Q: How does a small protein hold on to a surface where leucines, isoleucines and valines, which favor burial, lie among charged and hydroxyl-bearing side chains that need water or a polar partner? That is the problem posed by this site on an anti-sigma factor antagonist from the Terrabacteria group.

The target sequence: MTAATTRRERDADRPGSATAATGDRTMEIVIEPQNDGTAVVSLDGRLDFVTAGAVRQRIVETIKDGHEKLVVDLVSVPFIDSSGLGALIGGLKAARSAGGDLRIARVPEQTKVVLALTTLDRVFTAYPSVDDAMTGYAS

The starting 91-residue minibinder: MTQKEAAERVAKALKKYGLDLDIDNIDVDSDDPEDLFEDLFDFIIDNSNDIEALKEAQSILLDFAMGLPDKDTVMLLKQAFKAVRAFRANQ

Computed backbone of the complex, before any changes:
Amino acid sequence: MTAATTRRERDADRPGSATAATGDRTMEIVIEPQNDGTAVVSLDGRLDFVTAGAVRQRIVETIKDGHEKLVVDLVSVPFIDSSGLGALIGGLKAARSAGGDLRIARVPEQTKVVLALTTLDRVFTAYPSVDDAMTGYAS
Amino acid sequence: MTQKEAAERVAKALKKYGLDLDIDNIDVDSDDPEDLFEDLFDFIIDNSNDIEALKEAQSILLDFAMGLPDKDTVMLLKQAFKAVRAFRANQ
Repeated sequence: MTAATTRRERDADRPGSATAATGDRTMEIVIEPQNDGTAVVSLDGRLDFVTAGAVRQRIVETIKDGHEKLVVDLVSVPFIDSSGLGALIGGLKAARSAGGDLRIARVPEQTKVVLALTTLDRVFTAYPSVDDAMTGYAS
Repeated sequence: MTQKEAAERVAKALKKYGLDLDIDNIDVDSDDPEDLFEDLFDFIIDNSNDIEALKEAQSILLDFAMGLPDKDTVMLLKQAFKAVRAFRANQ
């Protein structure tokens, strides 16, 4: 049982949290499906070699469930390495293959520097808020 | 895009940074694209202090790597991080 917030007494099935296959201090992933094939993927923790595989798999599963238009909220991701960037790229490719897209929102300043150094800032559309990223999908 | 075409584009782009890359010294026929990435980044690290040259090569190689399996893109990113660390260690 994870942490933390038992806000959800209704606990259905831990709606998309608790993907921790191992140490829960590494990453919490929350998927919030929206209307029209859209979902918000909220990440909390380091997106690195240890966690990249789980994040990528969860994104792919979300797409397979019919949510190919993604917003990944990075506000609580304080660190990302090459494996983590690879997971986001793999998710982007999977979303586009399904007719959707993967956008990133609330990108911490340290992560913006990393994106610029790797020139991935030309690959990902970054938004200052989740709502801004979702507005582009509403069409 | 082939490995040779990627290397040629990098060589052309690097000329505006004063770098003269000899394509004949680059293995453009390797079964492993990581060899291409390593050769090109090593050349830049050994011959330049300008991070913009590194980023230009990275941008071209990213276009190439996006057409390959995801593992090759991850390898490109690992080489890019290694190159940035090497640049900062030389300052």

A: Every structure and binding effect here is a computed estimate, and none is measured. The binder meets the site mainly with its third and fourth helices. Its L62, M66, L77 and F81 cover a largely nonpolar patch that includes the target's L85, I89, V114, L120 and V123, while its Q58, S59 and D70 make polar contacts. Each mutant is built on, and compared with, the best design so far: the incumbent.

Q: Is D70→Y + V84→W harmful or helpful?

A: Very harmful, the prediction suggests. In helix 4, D70 forms salt bridges with the target's R56 and K93, and V84 grazes the target's L117. The mutant has no reliable docked structure. Lost charge pairing or tryptophan's bulk could each be responsible.

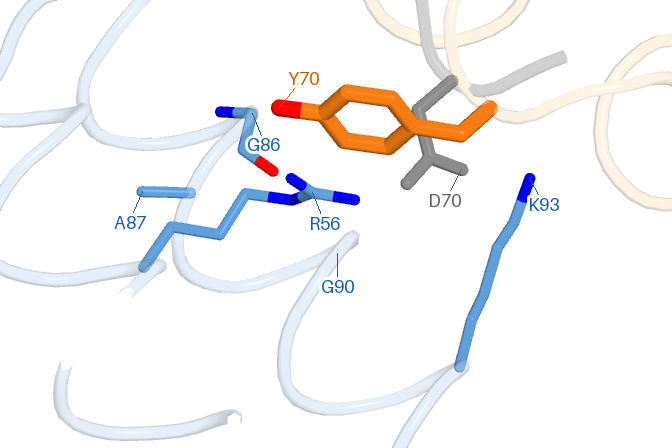
D70→Y beside the target's R56, G90 and K93, with the old side chain gray, the new one orange and target residues blue. In every panel, a dashed line is a polar contact in that particular model; the text follows the consensus of the predictions, so the two can differ.

Q: Is it correct to say that A65→L + F81→L outperforms the incumbent?

A: No, it is predicted to bind far worse. In helix 4, F81 rests against the target's D81, S82, L85, V114 and T118, whereas leucine only brushes S82, V114 and T118. In helix 3, L65 adds just a glancing contact with the target's I89. Q58 also loses its hydrogen bond to the target's T118 backbone, and D70 its salt bridge to K93, suggesting a wider disturbance.

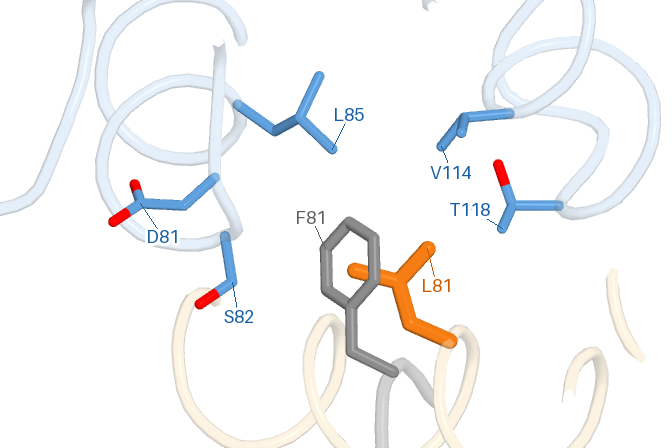
F81→L near the target's D81, S82, L85, V114 and T118.

Q: Does K55→E + L68→I help or harm the complex?

A: It does great harm in the model, leaving no dependable binding arrangement. K55, in helix 3, lies against the target's T119, and the backbone of loop residue L68 hydrogen-bonds to the target's K93. Isoleucine keeps those backbone atoms, but its branching might reshape the loop. The charge reversal is another suspect.

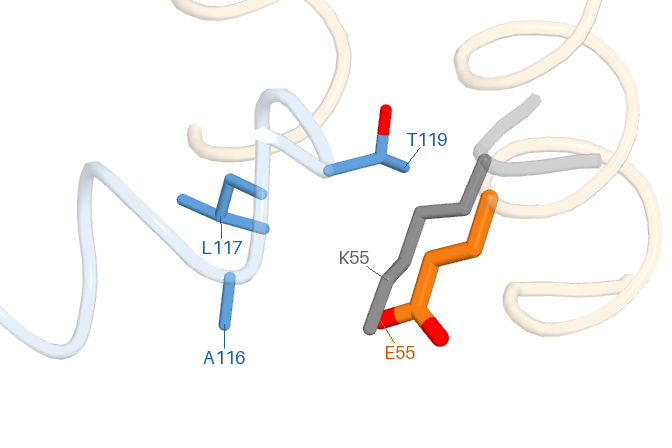
K55→E, overlaid on the earlier pose, near the target's A116, L117 and T119.

Q: Is L62→I harmful or helpful?

A: Harmful, by the prediction. From helix 3, leucine reaches the target's L120 and V123, while isoleucine retains only L120. The two are isomers, so shape probably matters: branching nearer the backbone seems to leave V123 out of reach.

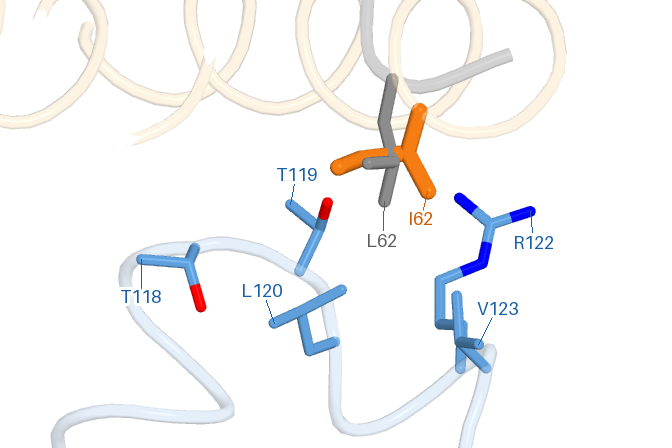
L62→I near the target's L120, R122 and V123.

Q: Does T73→Q + F81→V outperform the incumbent?

A: No, its expected binding is much weaker. T73, in helix 4, sits against the target's I89, but glutamine merely skims K93. The small V81 only grazes the target's L85 and T118, and the backbone bond from M66 to the target's K93 disappears. Thinner nonpolar coverage at both positions is a plausible cause.

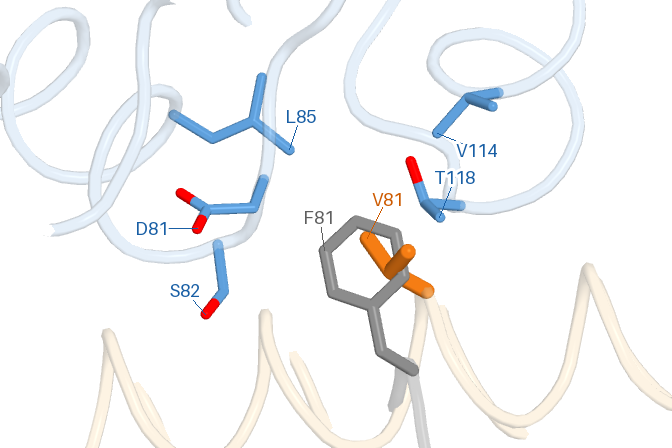
F81→V near the target's S82, L85, V114 and T118.

Q: What does K55→F + F81→Y do to the complex?

A: It is predicted to do severe harm, and the binder's placement becomes uncertain. An aromatic ring replaces the flexible lysine beside the target's T119, and a hydroxyl extends the ring beside the target's L85 and V114. Burying an unpaired hydroxyl is costly, though either mutation could be at fault.

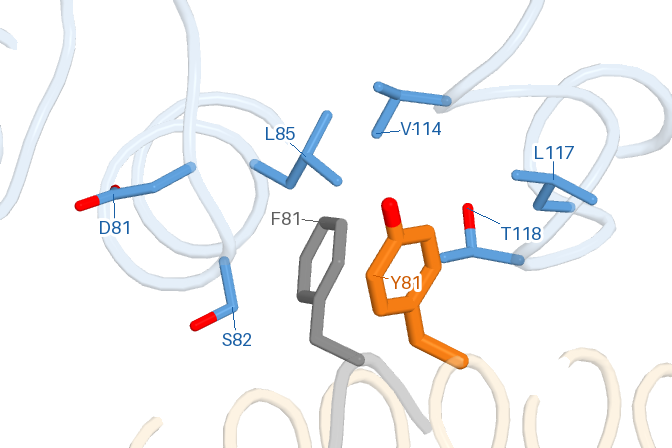
F81→Y near the target's D81, L85, V114, L117 and T118.

Q: Is S59→T + F81→N harmful or helpful?

A: Very harmful, apparently, with no trustworthy complex predicted. S59, in helix 3, touches the target's T119 and hydrogen-bonds to its R122. Threonine keeps the hydroxyl but suits helices poorly, while asparagine puts a short polar group where phenylalanine covers nonpolar surface. Both may contribute.

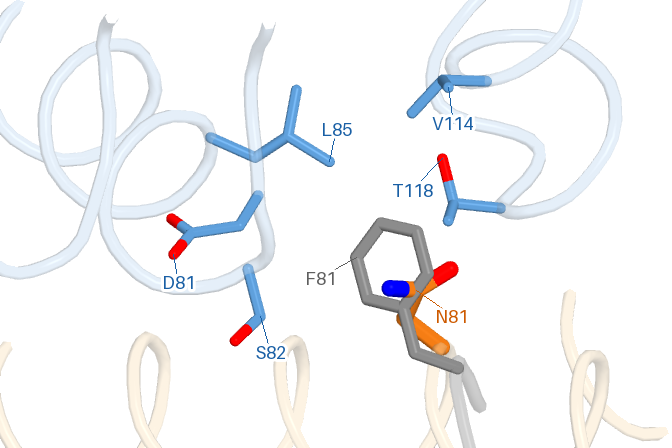
F81→N, overlaid on the earlier pose, near the target's S82, L85, V114 and T118.

Q: Would it be correct to put S59→L + M66→F ahead of the incumbent?

A: No, it falls far behind in the prediction, without a settled docking position. Leucine cannot make serine's hydrogen bond to the target's R122. M66, in helix 3, nestles against the target's I89 and K93, where a rigid ring may fit less easily than a flexible chain.

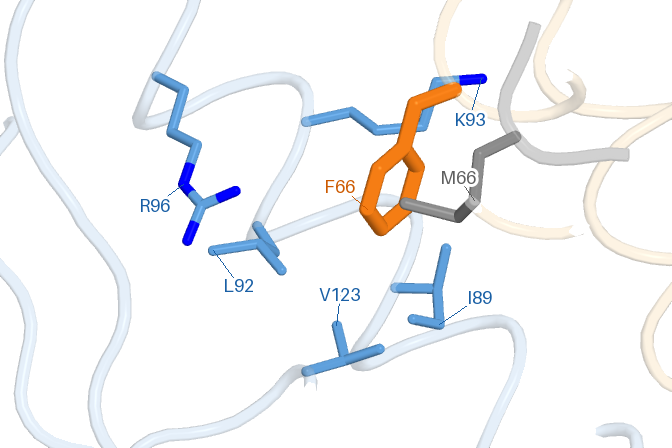
M66→F near the target's I89, L92, K93 and V123.

Q: Is S59→R + M66→Q harmful or helpful to the complex?

A: Very harmful in the model, which again finds no convincing arrangement. Arginine would bring positive charge next to the target's R122. Glutamine has roughly methionine's reach but offers a polar amide to the target's I89. Either mismatch might suffice.

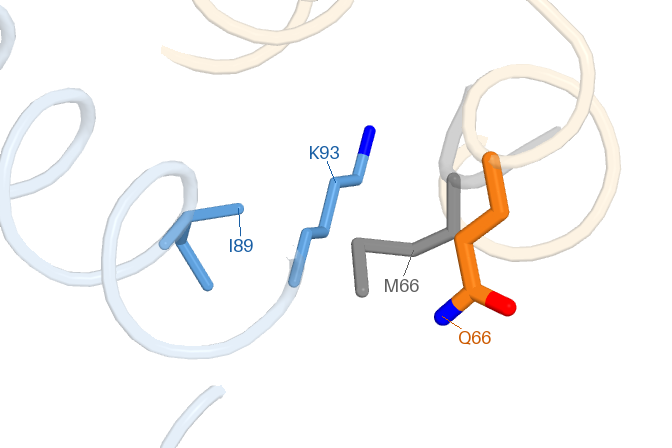
M66→Q near the target's I89 and K93.

Q: Is L77→I + F81→W harmful or helpful?

A: Harmful, according to the prediction. In helix 4, L77 contacts the target's S82, L85, T118 and L120; isoleucine gives up S82 and T118 and gains I89. Tryptophan keeps the target's L85, V114 and T118 but leaves D81 and S82. Q58 loses its bond to the target's T118 backbone and its contact with T119, so the new shapes may seat the binder differently.

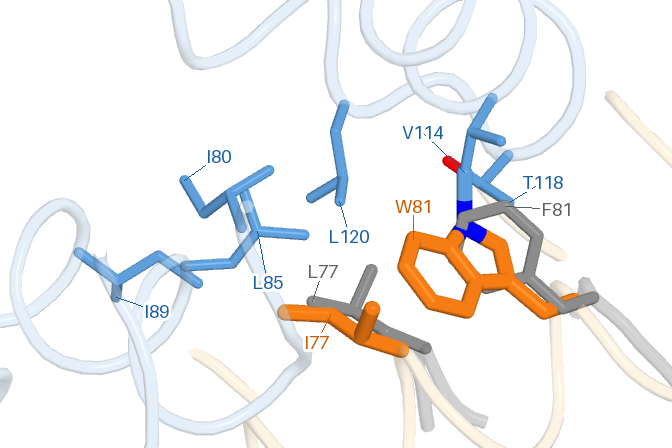
L77→I + F81→W, with the old binder overlaid on the new pose, near the target's L85, I89, V114, T118 and L120.

Q: Does Q58→V + S59→L bind better than the incumbent?

A: No, it is expected to bind far worse, and its position on the target is unresolved. These helix 3 neighbors normally lie against the target's T119 and hydrogen-bond to its T118 backbone and R122, respectively. Neither replacement side chain can form such bonds, which likely leaves this polar edge poorly matched.

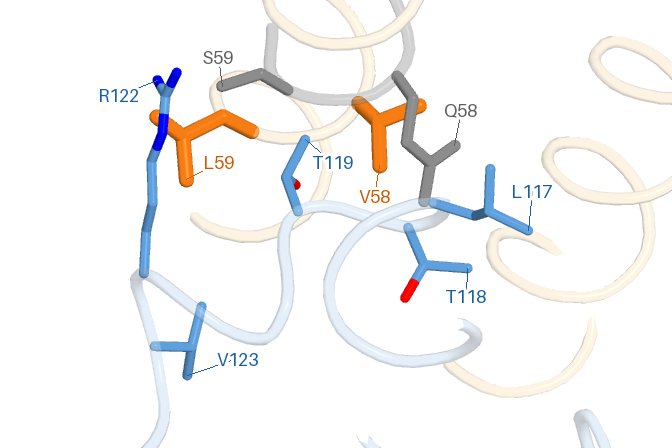
Q58→V + S59→L near the target's T118, T119 and R122.

Q: Does F81→M help or harm the complex?

A: It helps in the prediction, and this mutant becomes the incumbent. Methionine stays against the target's D81 and S82 but no longer sits firmly on L85, V114 or T118. The contacts do not explain the gain. An unbranched, flexible chain may simply fit with less strain.

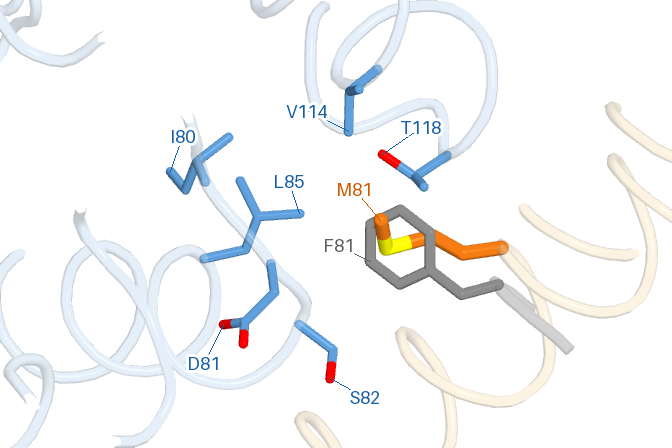
F81→M near the target's D81, S82, L85, V114 and T118.

Q: Is D70→S + A80→N harmful or helpful?

A: Very harmful, it seems, as no reliable complex is predicted. Serine cannot replace aspartate's salt bridges to the target's R56 and K93. In helix 4, A80 only brushes the target's T118, and asparagine is both larger and less helix-friendly. Both mutants lacking D70 fare badly, although neither isolates its role.

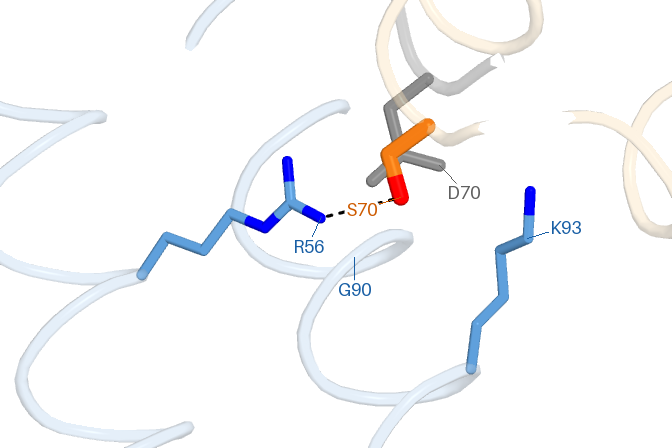
D70→S near the target's R56, G90 and K93.

Q: Is it correct that M66→P + V74→H outperforms the incumbent?

A: No, it is modelled as far weaker, with no clear docking position. Proline could bend helix 3 where M66's backbone bonds to the target's K93. V74, in helix 4, lightly touches the target's S82, S83 and G86, where histidine may be too bulky.

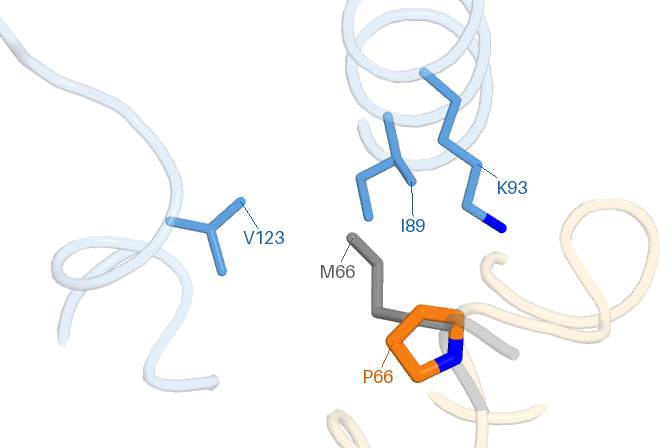
M66→P, overlaid on the earlier pose, near the target's I89, K93 and V123.

Q: Is D22→N + V84→I harmful or helpful to the complex?

A: Helpful, by the prediction, so both join M81 in the incumbent. Loop position 22 has no lasting target contact before or after. Position 84, which by now rests on the target's L117, keeps that contact, while L77 loses the target's T118. Isoleucine's extra carbon might cover L117 better, but the contacts show no clear cause, and neither mutation can be credited alone.

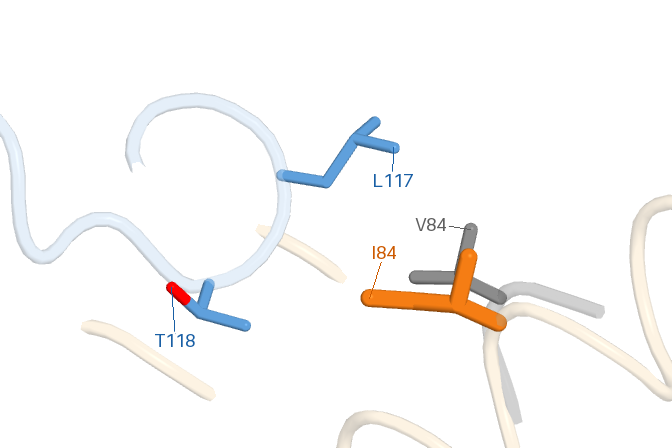
V84→I near the target's L117 and T118.

Q: Is T73→I + V74→T harmful or helpful?

A: Helpful, the model suggests, and both are carried forward. I73 keeps threonine's contact with the target's I89 and adds K93, whose long hydrocarbon stem can suit a nonpolar neighbor. T74 skims the target's S82, S83 and G86 as valine does, offering a similar shape with a hydroxyl near the serines. The pair may match local polarity better, though their contributions cannot be separated.

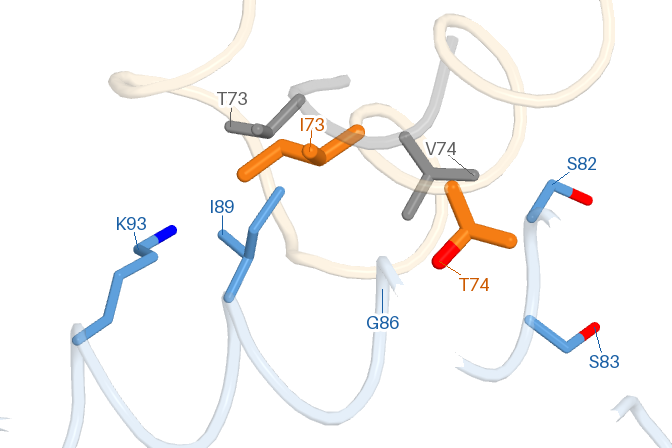
T73→I + V74→T near the target's S82, S83, G86, I89 and K93.

Q: Does A80→Q outperform the incumbent?

A: No, predicted binding is far worse. Alanine here has no persistent target contact, while glutamine grazes the target's T118. L77 gains the target's I89, but Q58 loses both its hydrogen bond to the T118 backbone and its packing against T118 and T119. The longer side chain probably crowds Q58 away from that edge.

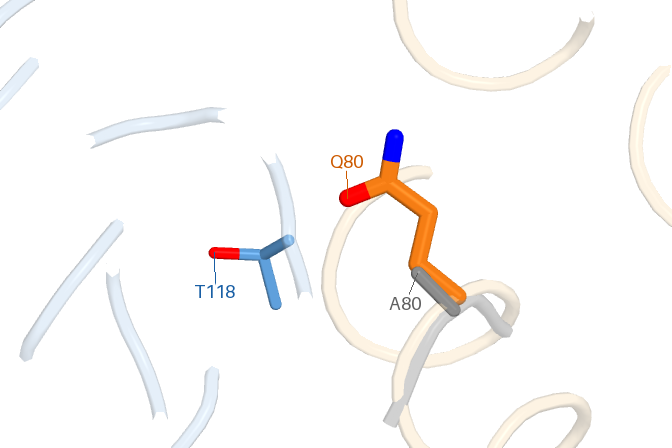
A80→Q near the target's T118.

Q: Which design is best overall?

A: The one carrying D22→N + T73→I + V74→T + F81→M + V84→I. It is predicted to bind far better than the start, with a confidently modelled interface that also pairs the binder's D63 with the target's R122.

Its sequence: MTQKEAAERVAKALKKYGLDLNIDNIDVDSDDPEDLFEDLFDFIIDNSNDIEALKEAQSILLDFAMGLPDKDITMLLKQAMKAIRAFRANQ

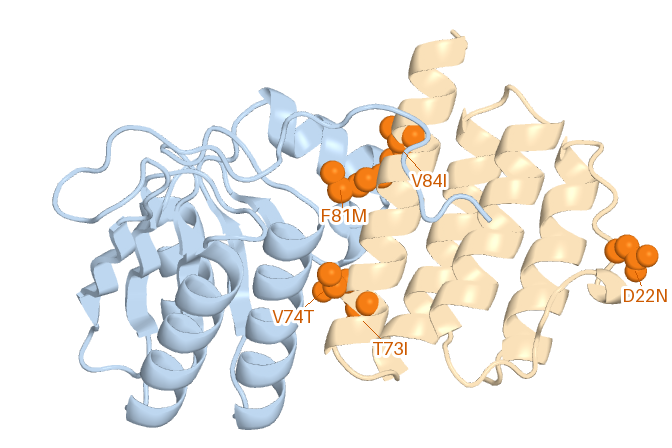
The final complex, with the target pale blue, the binder pale orange and side chains that differ from the start as orange spheres.

Q: What does this target want from a binder?

A: The predictions favor a closely fitted nonpolar center: leucine at 62 against the target's L120 and V123, leucine at 77 against its L85 and L120, and M66 and I73 over its I89 and K93. They prefer methionine to phenylalanine at 81, beside the target's D81 and S82, and accept isoleucine at 84 against its L117.

Around that center, they favor keeping the polar partners: Q58 for the target's T118 backbone, S59 and D63 for its R122, D70 for its R56 and K93, and the binder's backbone at 66 and 68 for K93.

The clearest things to avoid, each tried alone, are isoleucine at 62 and glutamine in place of the small alanine at 80. Paired mutations argue more tentatively against removing the charge at 70, making 58 and 59 nonpolar, replacing M66, or adding bulky rings at 74 and 84.